Side-chain changes in a minibinder against a Hyphomicrobiales surface antigen domain

The target is a surface antigen domain-containing protein from Hyphomicrobiales, possibly a single domain of it.

Target sequence: MEEMVDRSIVTNSIAPAKPATPAEAPDQTSDRNMVRNAVSAADLHAAAEQPTAWANTDTGATGVITAIKEVRAGDVICRQFQTSRQRFDGVALYNGEACTKGQGEWTLTRFNEGS

Starting binder, 72 residues: SSPMEAIKRFLLKVGKDMSEKRLEKVVELLFEQMLPMLIEANPGADPDEIRRRLRRRFREIFREVLRQLRQQ

Predicted complex (target, then binder):
């Protein structure tokens, strides 16, 4: 049961009851690209102090990157991360990894909804 | 389950691996992201009242999350 006296305000703002549509794959691809860009551009010093927010105005999704860890294996640099993703259907946790060979484009190698 | 229950579950999951101070910053960012969505979805409502109610709900959730994390 909702805790607010006037439930209509909170319920109306988040309306997760609508079923998924066939177009969700493009939205998820767009959100994945947004997250990859945020992770690759992150200043790890700043991210240790303040969690990083992202927003995708094309899809309406938002999120908070709660953890970023950089690991290196030879020439490959990977950033392992954890982020929320808020959509019309609620909030979910995602775990992922983006990698680069230093000078190149970052590739999202993993982006999975957590359990 | 409600959107607030989903937020609580998310915070319990990520909060196990971070300080309470960092978790509070995560909560604040979530609040800041959700507030404009709530205001836009309720154009007939007073935005200040929406802000106050959402802030109260987030404080209640954060206190409950901290209570549960401290019991572990």

The binder has three helices and rests mainly on the target's strands. From helix 1, Phe10 lies against target Ser84 and Leu93. From helix 2, Val26, Leu29 and Leu30 gather around target Val64, while Arg22, Lys25 and Gln33 hydrogen-bond to the target's backbone.

All structures and substitution effects here come from computational prediction, not measurement. Each variant is compared with the baseline, the best design so far.

Problem: What does V14Y/L30W/L38Y/A45V do to the starting design?

Solution: Predicted affinity is much lower, and no reliable pose emerges. Binder Leu30 originally contacts target Val64, and binder Leu38 contacts target Val10 and Ser13; positions 14 and 45 only graze the target. The added bulk may crowd the interface, but no single substitution can be blamed.

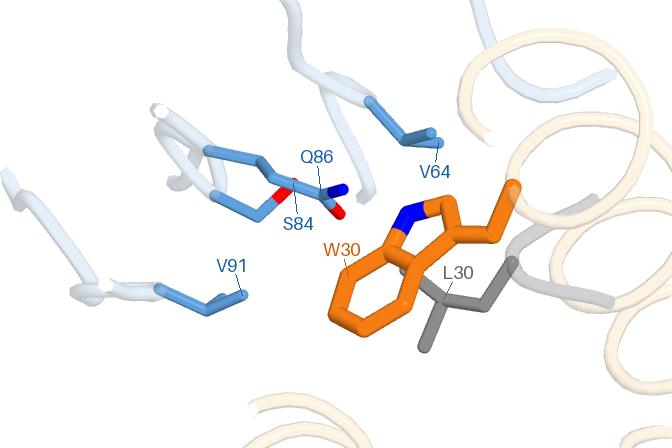
L30W near target Val64, Ser84, Gln86 and Val91, with the old side chain gray, the new one orange and target residues blue. Throughout, dashed lines are the polar contacts of just the one model drawn; the text goes by what most predictions agree on, which may be fewer bonds.

Problem: Does E60Q, in helix 3, matter?

Solution: It is predicted to be harmless, with no gain. Neither side chain keeps contact with the target, which probably explains why the charge is dispensable.

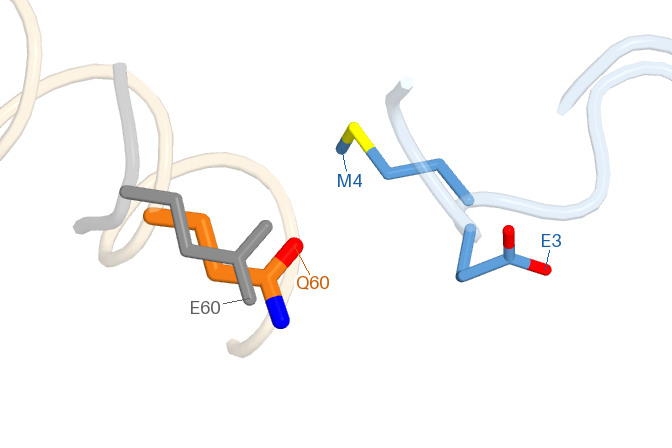
E60Q with target Glu3 and Met4.

Problem: How does M37R, in helix 2, fare?

Solution: It is predicted to boost binding and becomes the baseline. Methionine rests on target Thr62, whereas arginine lies against target Gly60 and hydrogen-bonds to its backbone. A polar side chain may suit this spot better.

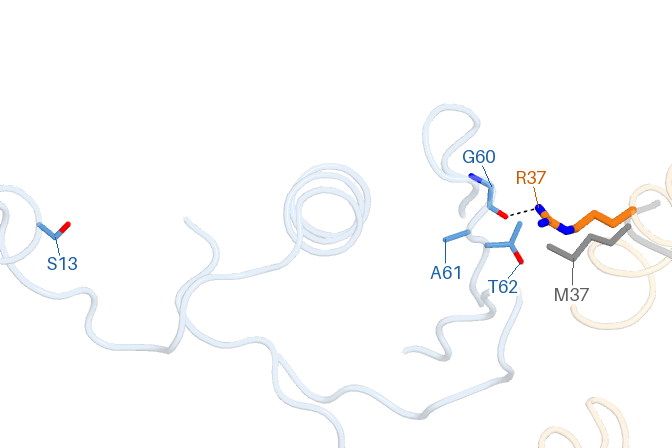
M37R with target Ser13, Gly60, Ala61 and Thr62.

Problem: What follows from L30K, in helix 2?

Solution: The substitution is predicted to destabilize the complex severely, leaving no dependable pose. Leucine sits against target Val64 and Gln86, and burying a charge beside that nonpolar valine is probably costly.

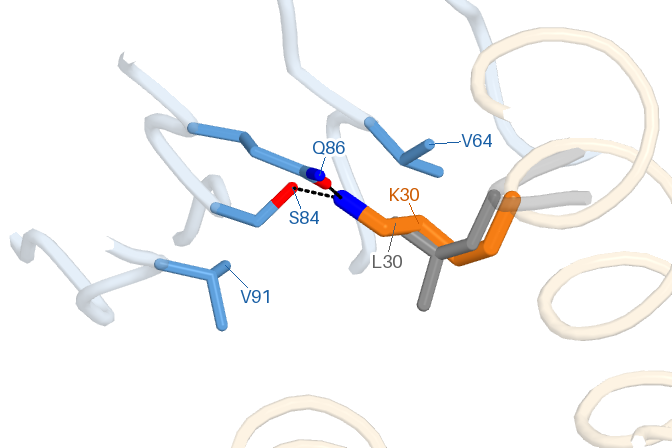
L30K with target Val64, Ser84, Gln86 and Val91.

Problem: What is the effect of A6G/K13E/K25R/D48V?

Solution: Predicted affinity is about unchanged, so the baseline stays. Binder Glu13 keeps lysine's contact with target Leu93 but loses target Ser115. Binder Arg25 preserves the hydrogen bond to target Glu49's backbone and the contact with Pro51, adding Gln50. Position 6 still only brushes target Val91, and position 48 makes no lasting contact.

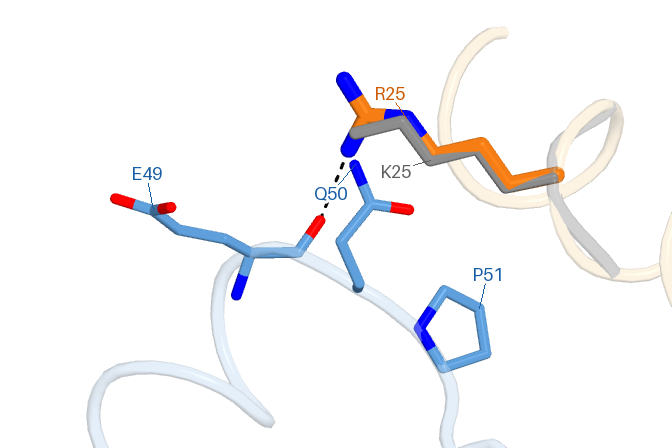
K25R with target Glu49, Gln50 and Pro51.

Problem: What happens with M34S, in helix 2?

Solution: Predicted affinity is higher, and Ser34 joins the baseline. Methionine has no stable target contact, but the serine hydrogen-bonds to target Gln86, which meanwhile loses its contacts with binder Leu30 and Gln33. A small hydroxyl may be the better partner for that amide.

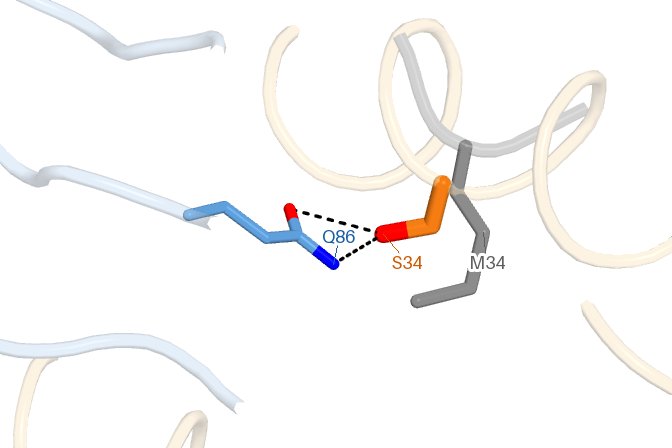
M34S with target Gln86.

Problem: How does F10Y, in helix 1, compare?

Solution: It is predicted to be neutral and is not kept. The ring still meets target Ser84 and Leu93 but trades Thr66 for Val91. The pose shifts, bringing binder Val14 onto target Leu93 and binder Met18 onto target Thr66. Either aromatic ring seems to serve.

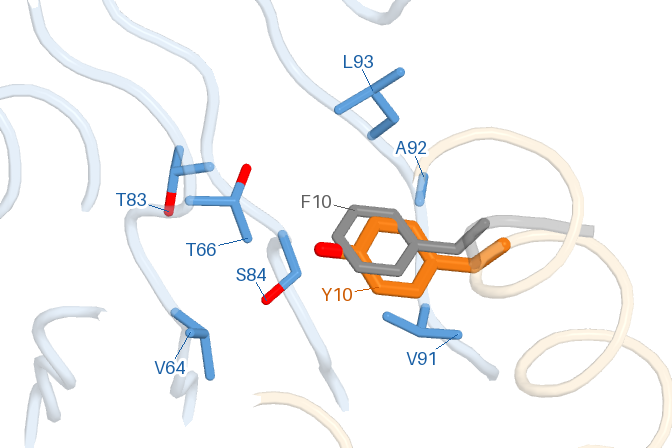
F10Y with target Val64, Thr66, Ser84, Val91 and Leu93.

Problem: What does P36A do in helix 2?

Solution: Predicted binding hardly moves. Alanine generally suits a helix better than proline, but neither holds a target contact here, and the baseline keeps proline.

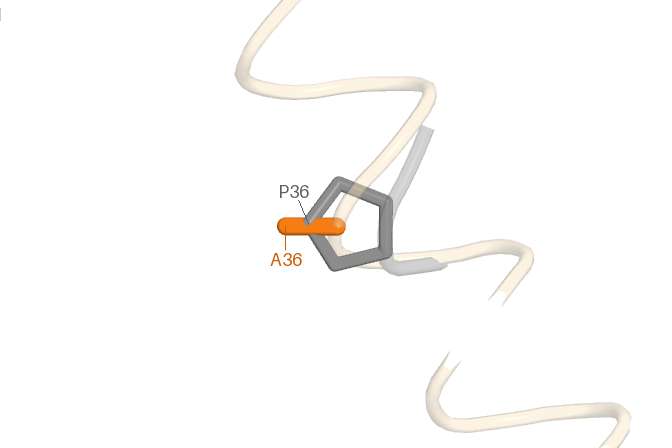
P36A, with no target residue close enough to draw.

Problem: What comes of A6E, in helix 1?

Solution: It is predicted to be harmless but no better, and is set aside. Alanine grazes target Val91, while glutamate hydrogen-bonds to its backbone. The cost of stripping water from a carboxylate may offset the new bond.

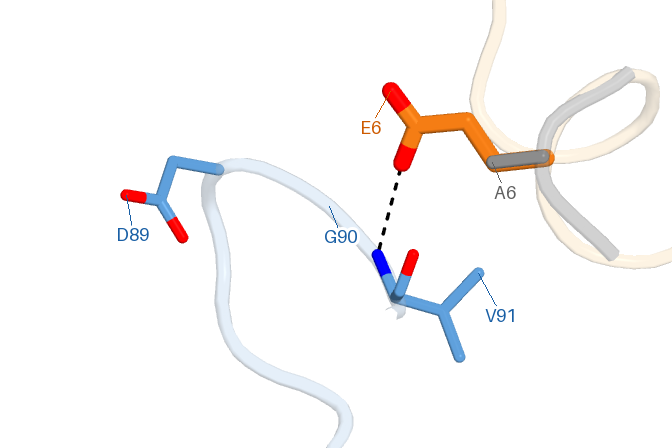
A6E with target Asp89, Gly90 and Val91.

Problem: How does M18R fare, in the loop after helix 1?

Solution: It is predicted to be very harmful, and the model finds no convincing pose. Methionine only skims target Thr66, so the contacts do not explain this; it may help support the binder's own fold.

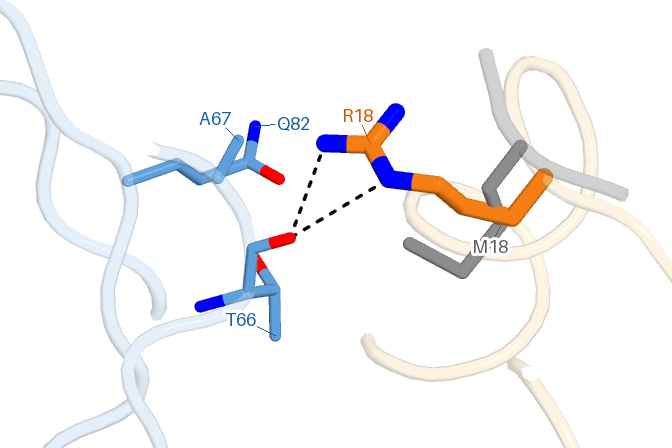
M18R with target Thr66, Ala67 and Gln82.

Problem: What is the result of L29A, in helix 2?

Solution: Predicted affinity is far lower. Leucine spans target Pro51 and Val64, but alanine reaches only Val64. Binder Arg22 also loses Pro51, and binder Gln33, though now touching target Ala53, loses its backbone hydrogen bonds to Trp54 and Gly63. Leucine's bulk appears to seat the helix for its neighbors.

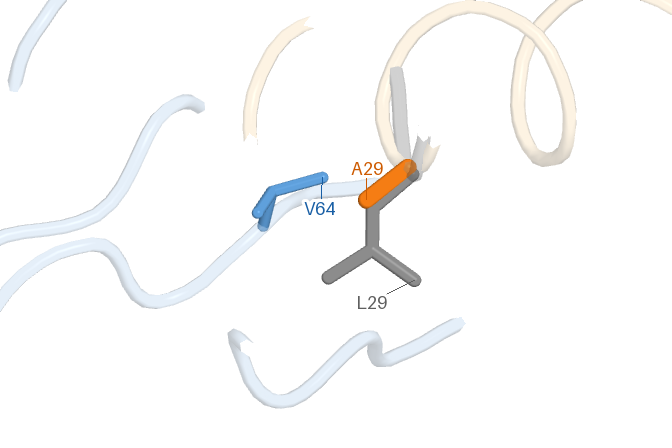
L29A with target Val64, the old binder laid onto the new pose.

Problem: How does V14Y/K25R/Q33K/R37N perform?

Solution: This variant is predicted to diminish binding sharply and has no reliable pose. In the baseline, binder Val14 touches target Gln82, while binder Lys25, Gln33 and Arg37 hydrogen-bond to the target's backbone. K25R appeared earlier in a neutral variant, so suspicion falls more on the others: tyrosine may be too large, and lysine cannot accept a hydrogen bond as glutamine can. None is tested alone.

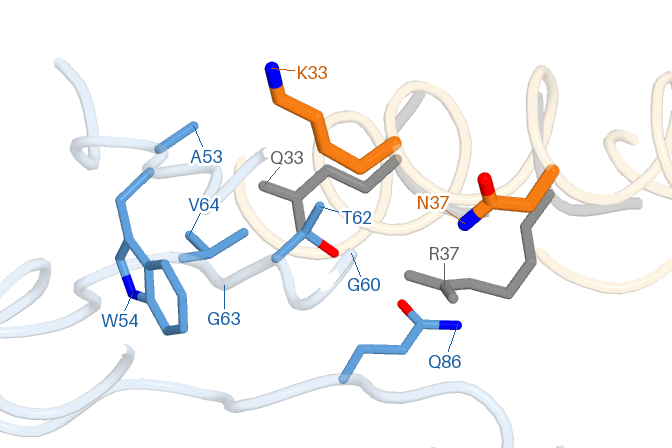
Q33K and R37N with target Trp54, Gly60, Thr62, Gly63 and Gln86, the variant laid onto the earlier design's pose.

Problem: What does R22E, in helix 2, bring?

Solution: It is predicted to destabilize the complex greatly. Arginine hydrogen-bonds to the backbone of target Ala47, Ala48 and Thr66 and rests on Pro51. Glutamate loses these contacts and sits near target Glu49, where repulsion is likely. The pose shifts and binder Lys25 loses its bond to Glu49, with new contacts elsewhere apparently unable to compensate.

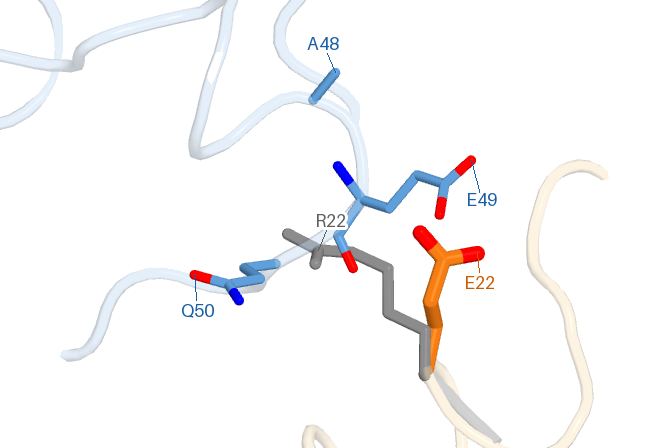
R22E with target Ala48, Glu49 and Gln50, the old binder laid onto the new pose.

Problem: What does R37A change?

Solution: Predicted affinity stays about level, and arginine is retained. Alanine gives up the hydrogen bond to target Gly60 and the contact with Gln86, so these seem dispensable. The earlier gain may have come from removing methionine, or arginine may matter less with Ser34 present.

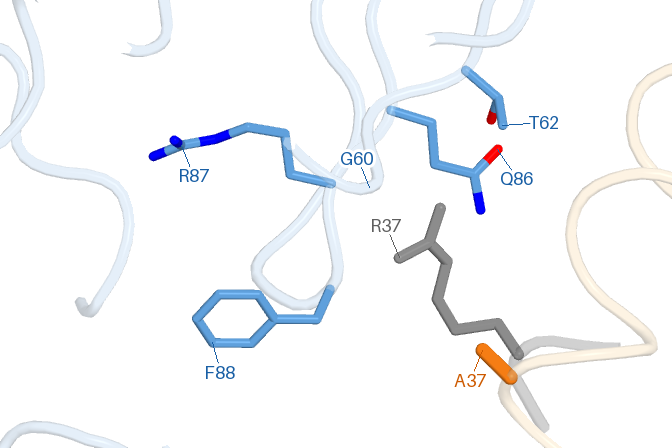
R37A with target Gly60, Thr62, Gln86, Arg87 and Phe88.

Problem: What is the effect of P3H/D46S/D48A/Q68E?

Solution: The set is predicted to be helpful, and all four enter the baseline. Binder Pro3 has no persistent target contact by this stage, whereas His3 hydrogen-bonds to target Gln86 and lies against it and Gly90. The other positions make no steady contact before or after. Histidine is a plausible contributor, but its effect is not isolated.

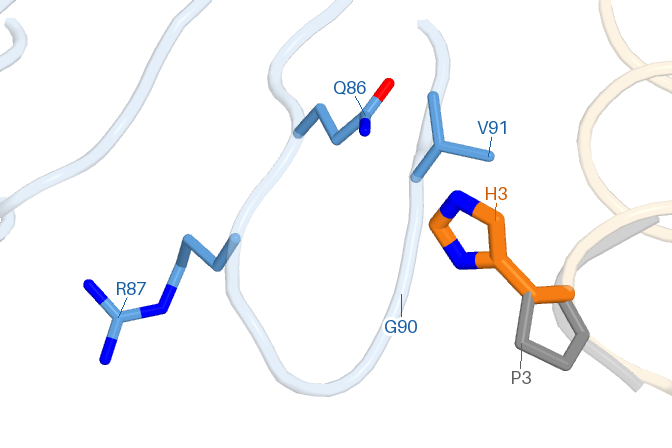
P3H with target Gln86, Arg87, Gly90 and Val91.

Problem: How does R37S fare?

Solution: It is predicted to be neutral and is not adopted. Arginine now only brushes target Gln86, Arg87 and Phe88, and serine holds no contact. Binder His3 loses its hydrogen bond to Gln86, while binder Ile7 and Val26 gain contacts with target Val91 and Val64, respectively. That bond therefore seems replaceable.

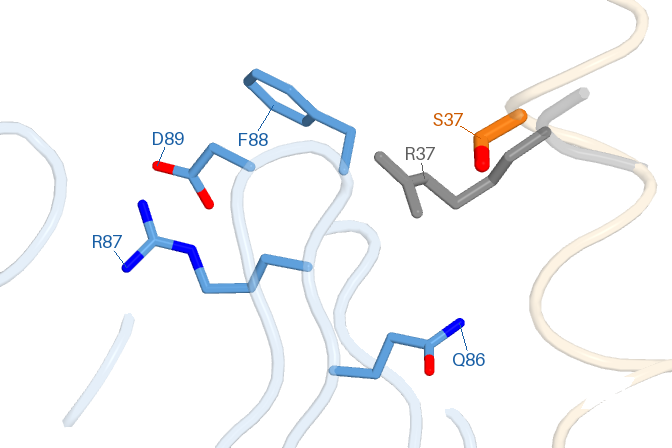
R37S with target Gln86, Arg87, Phe88 and Asp89.

Problem: What happens with V26W, in helix 2?

Solution: Predicted affinity is much lower, with no trustworthy pose. Valine fits against target Pro51 and Thr66, in a space probably too tight for an indole ring.

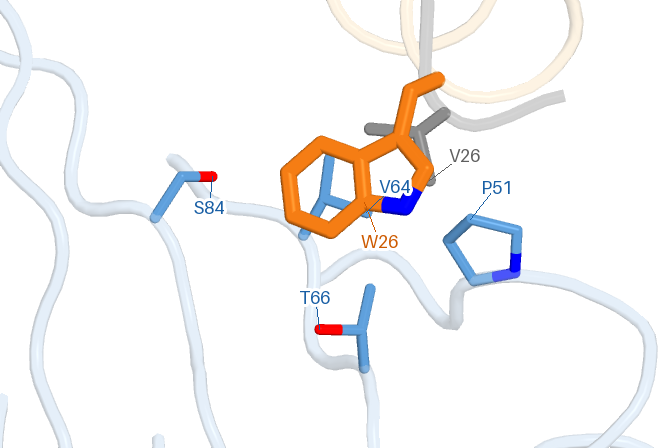
V26W with target Pro51, Val64, Thr66 and Ser84.

The best design carries P3H/M34S/M37R/D46S/D48A/Q68E. Its interface is confidently modelled, and its predicted affinity is far higher than the starting design's.

Final binder: SSHMEAIKRFLLKVGKDMSEKRLEKVVELLFEQSLPRLIEANPGASPAEIRRRLRRRFREIFREVLRELRQQ

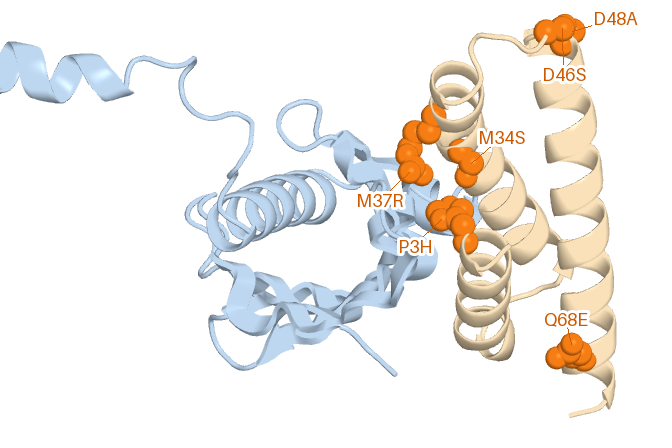
The final complex, with the target pale blue, the binder pale orange and side chains that differ from the start as orange spheres.

The predictions favor a closely fitted nonpolar center on binder helix 2: compact Val26 against target Pro51 and Thr66, Leu29 across Pro51 and Val64, and Leu30 on Val64. On helix 1, either phenylalanine or tyrosine at position 10 suits target Ser84 and Leu93.

Around this center, they favor polar side chains that reach the target's backbone: Arg22 for target Ala47, Ala48 and Thr66, lysine or arginine at 25 for target Glu49, and, though never tested alone, Gln33 for target Trp54 and Gly63. Target Gln86 is well served by a small hydroxyl at binder position 34, and possibly by histidine at 3. Binder positions 6, 36, 37 and 60 look more forgiving.

The predictions argue against great bulk at binder position 26, shortening 29, lysine at 30, an acid at 22 and arginine at 18. Tyrosine at 14 is also suspect, although it appears only in combinations.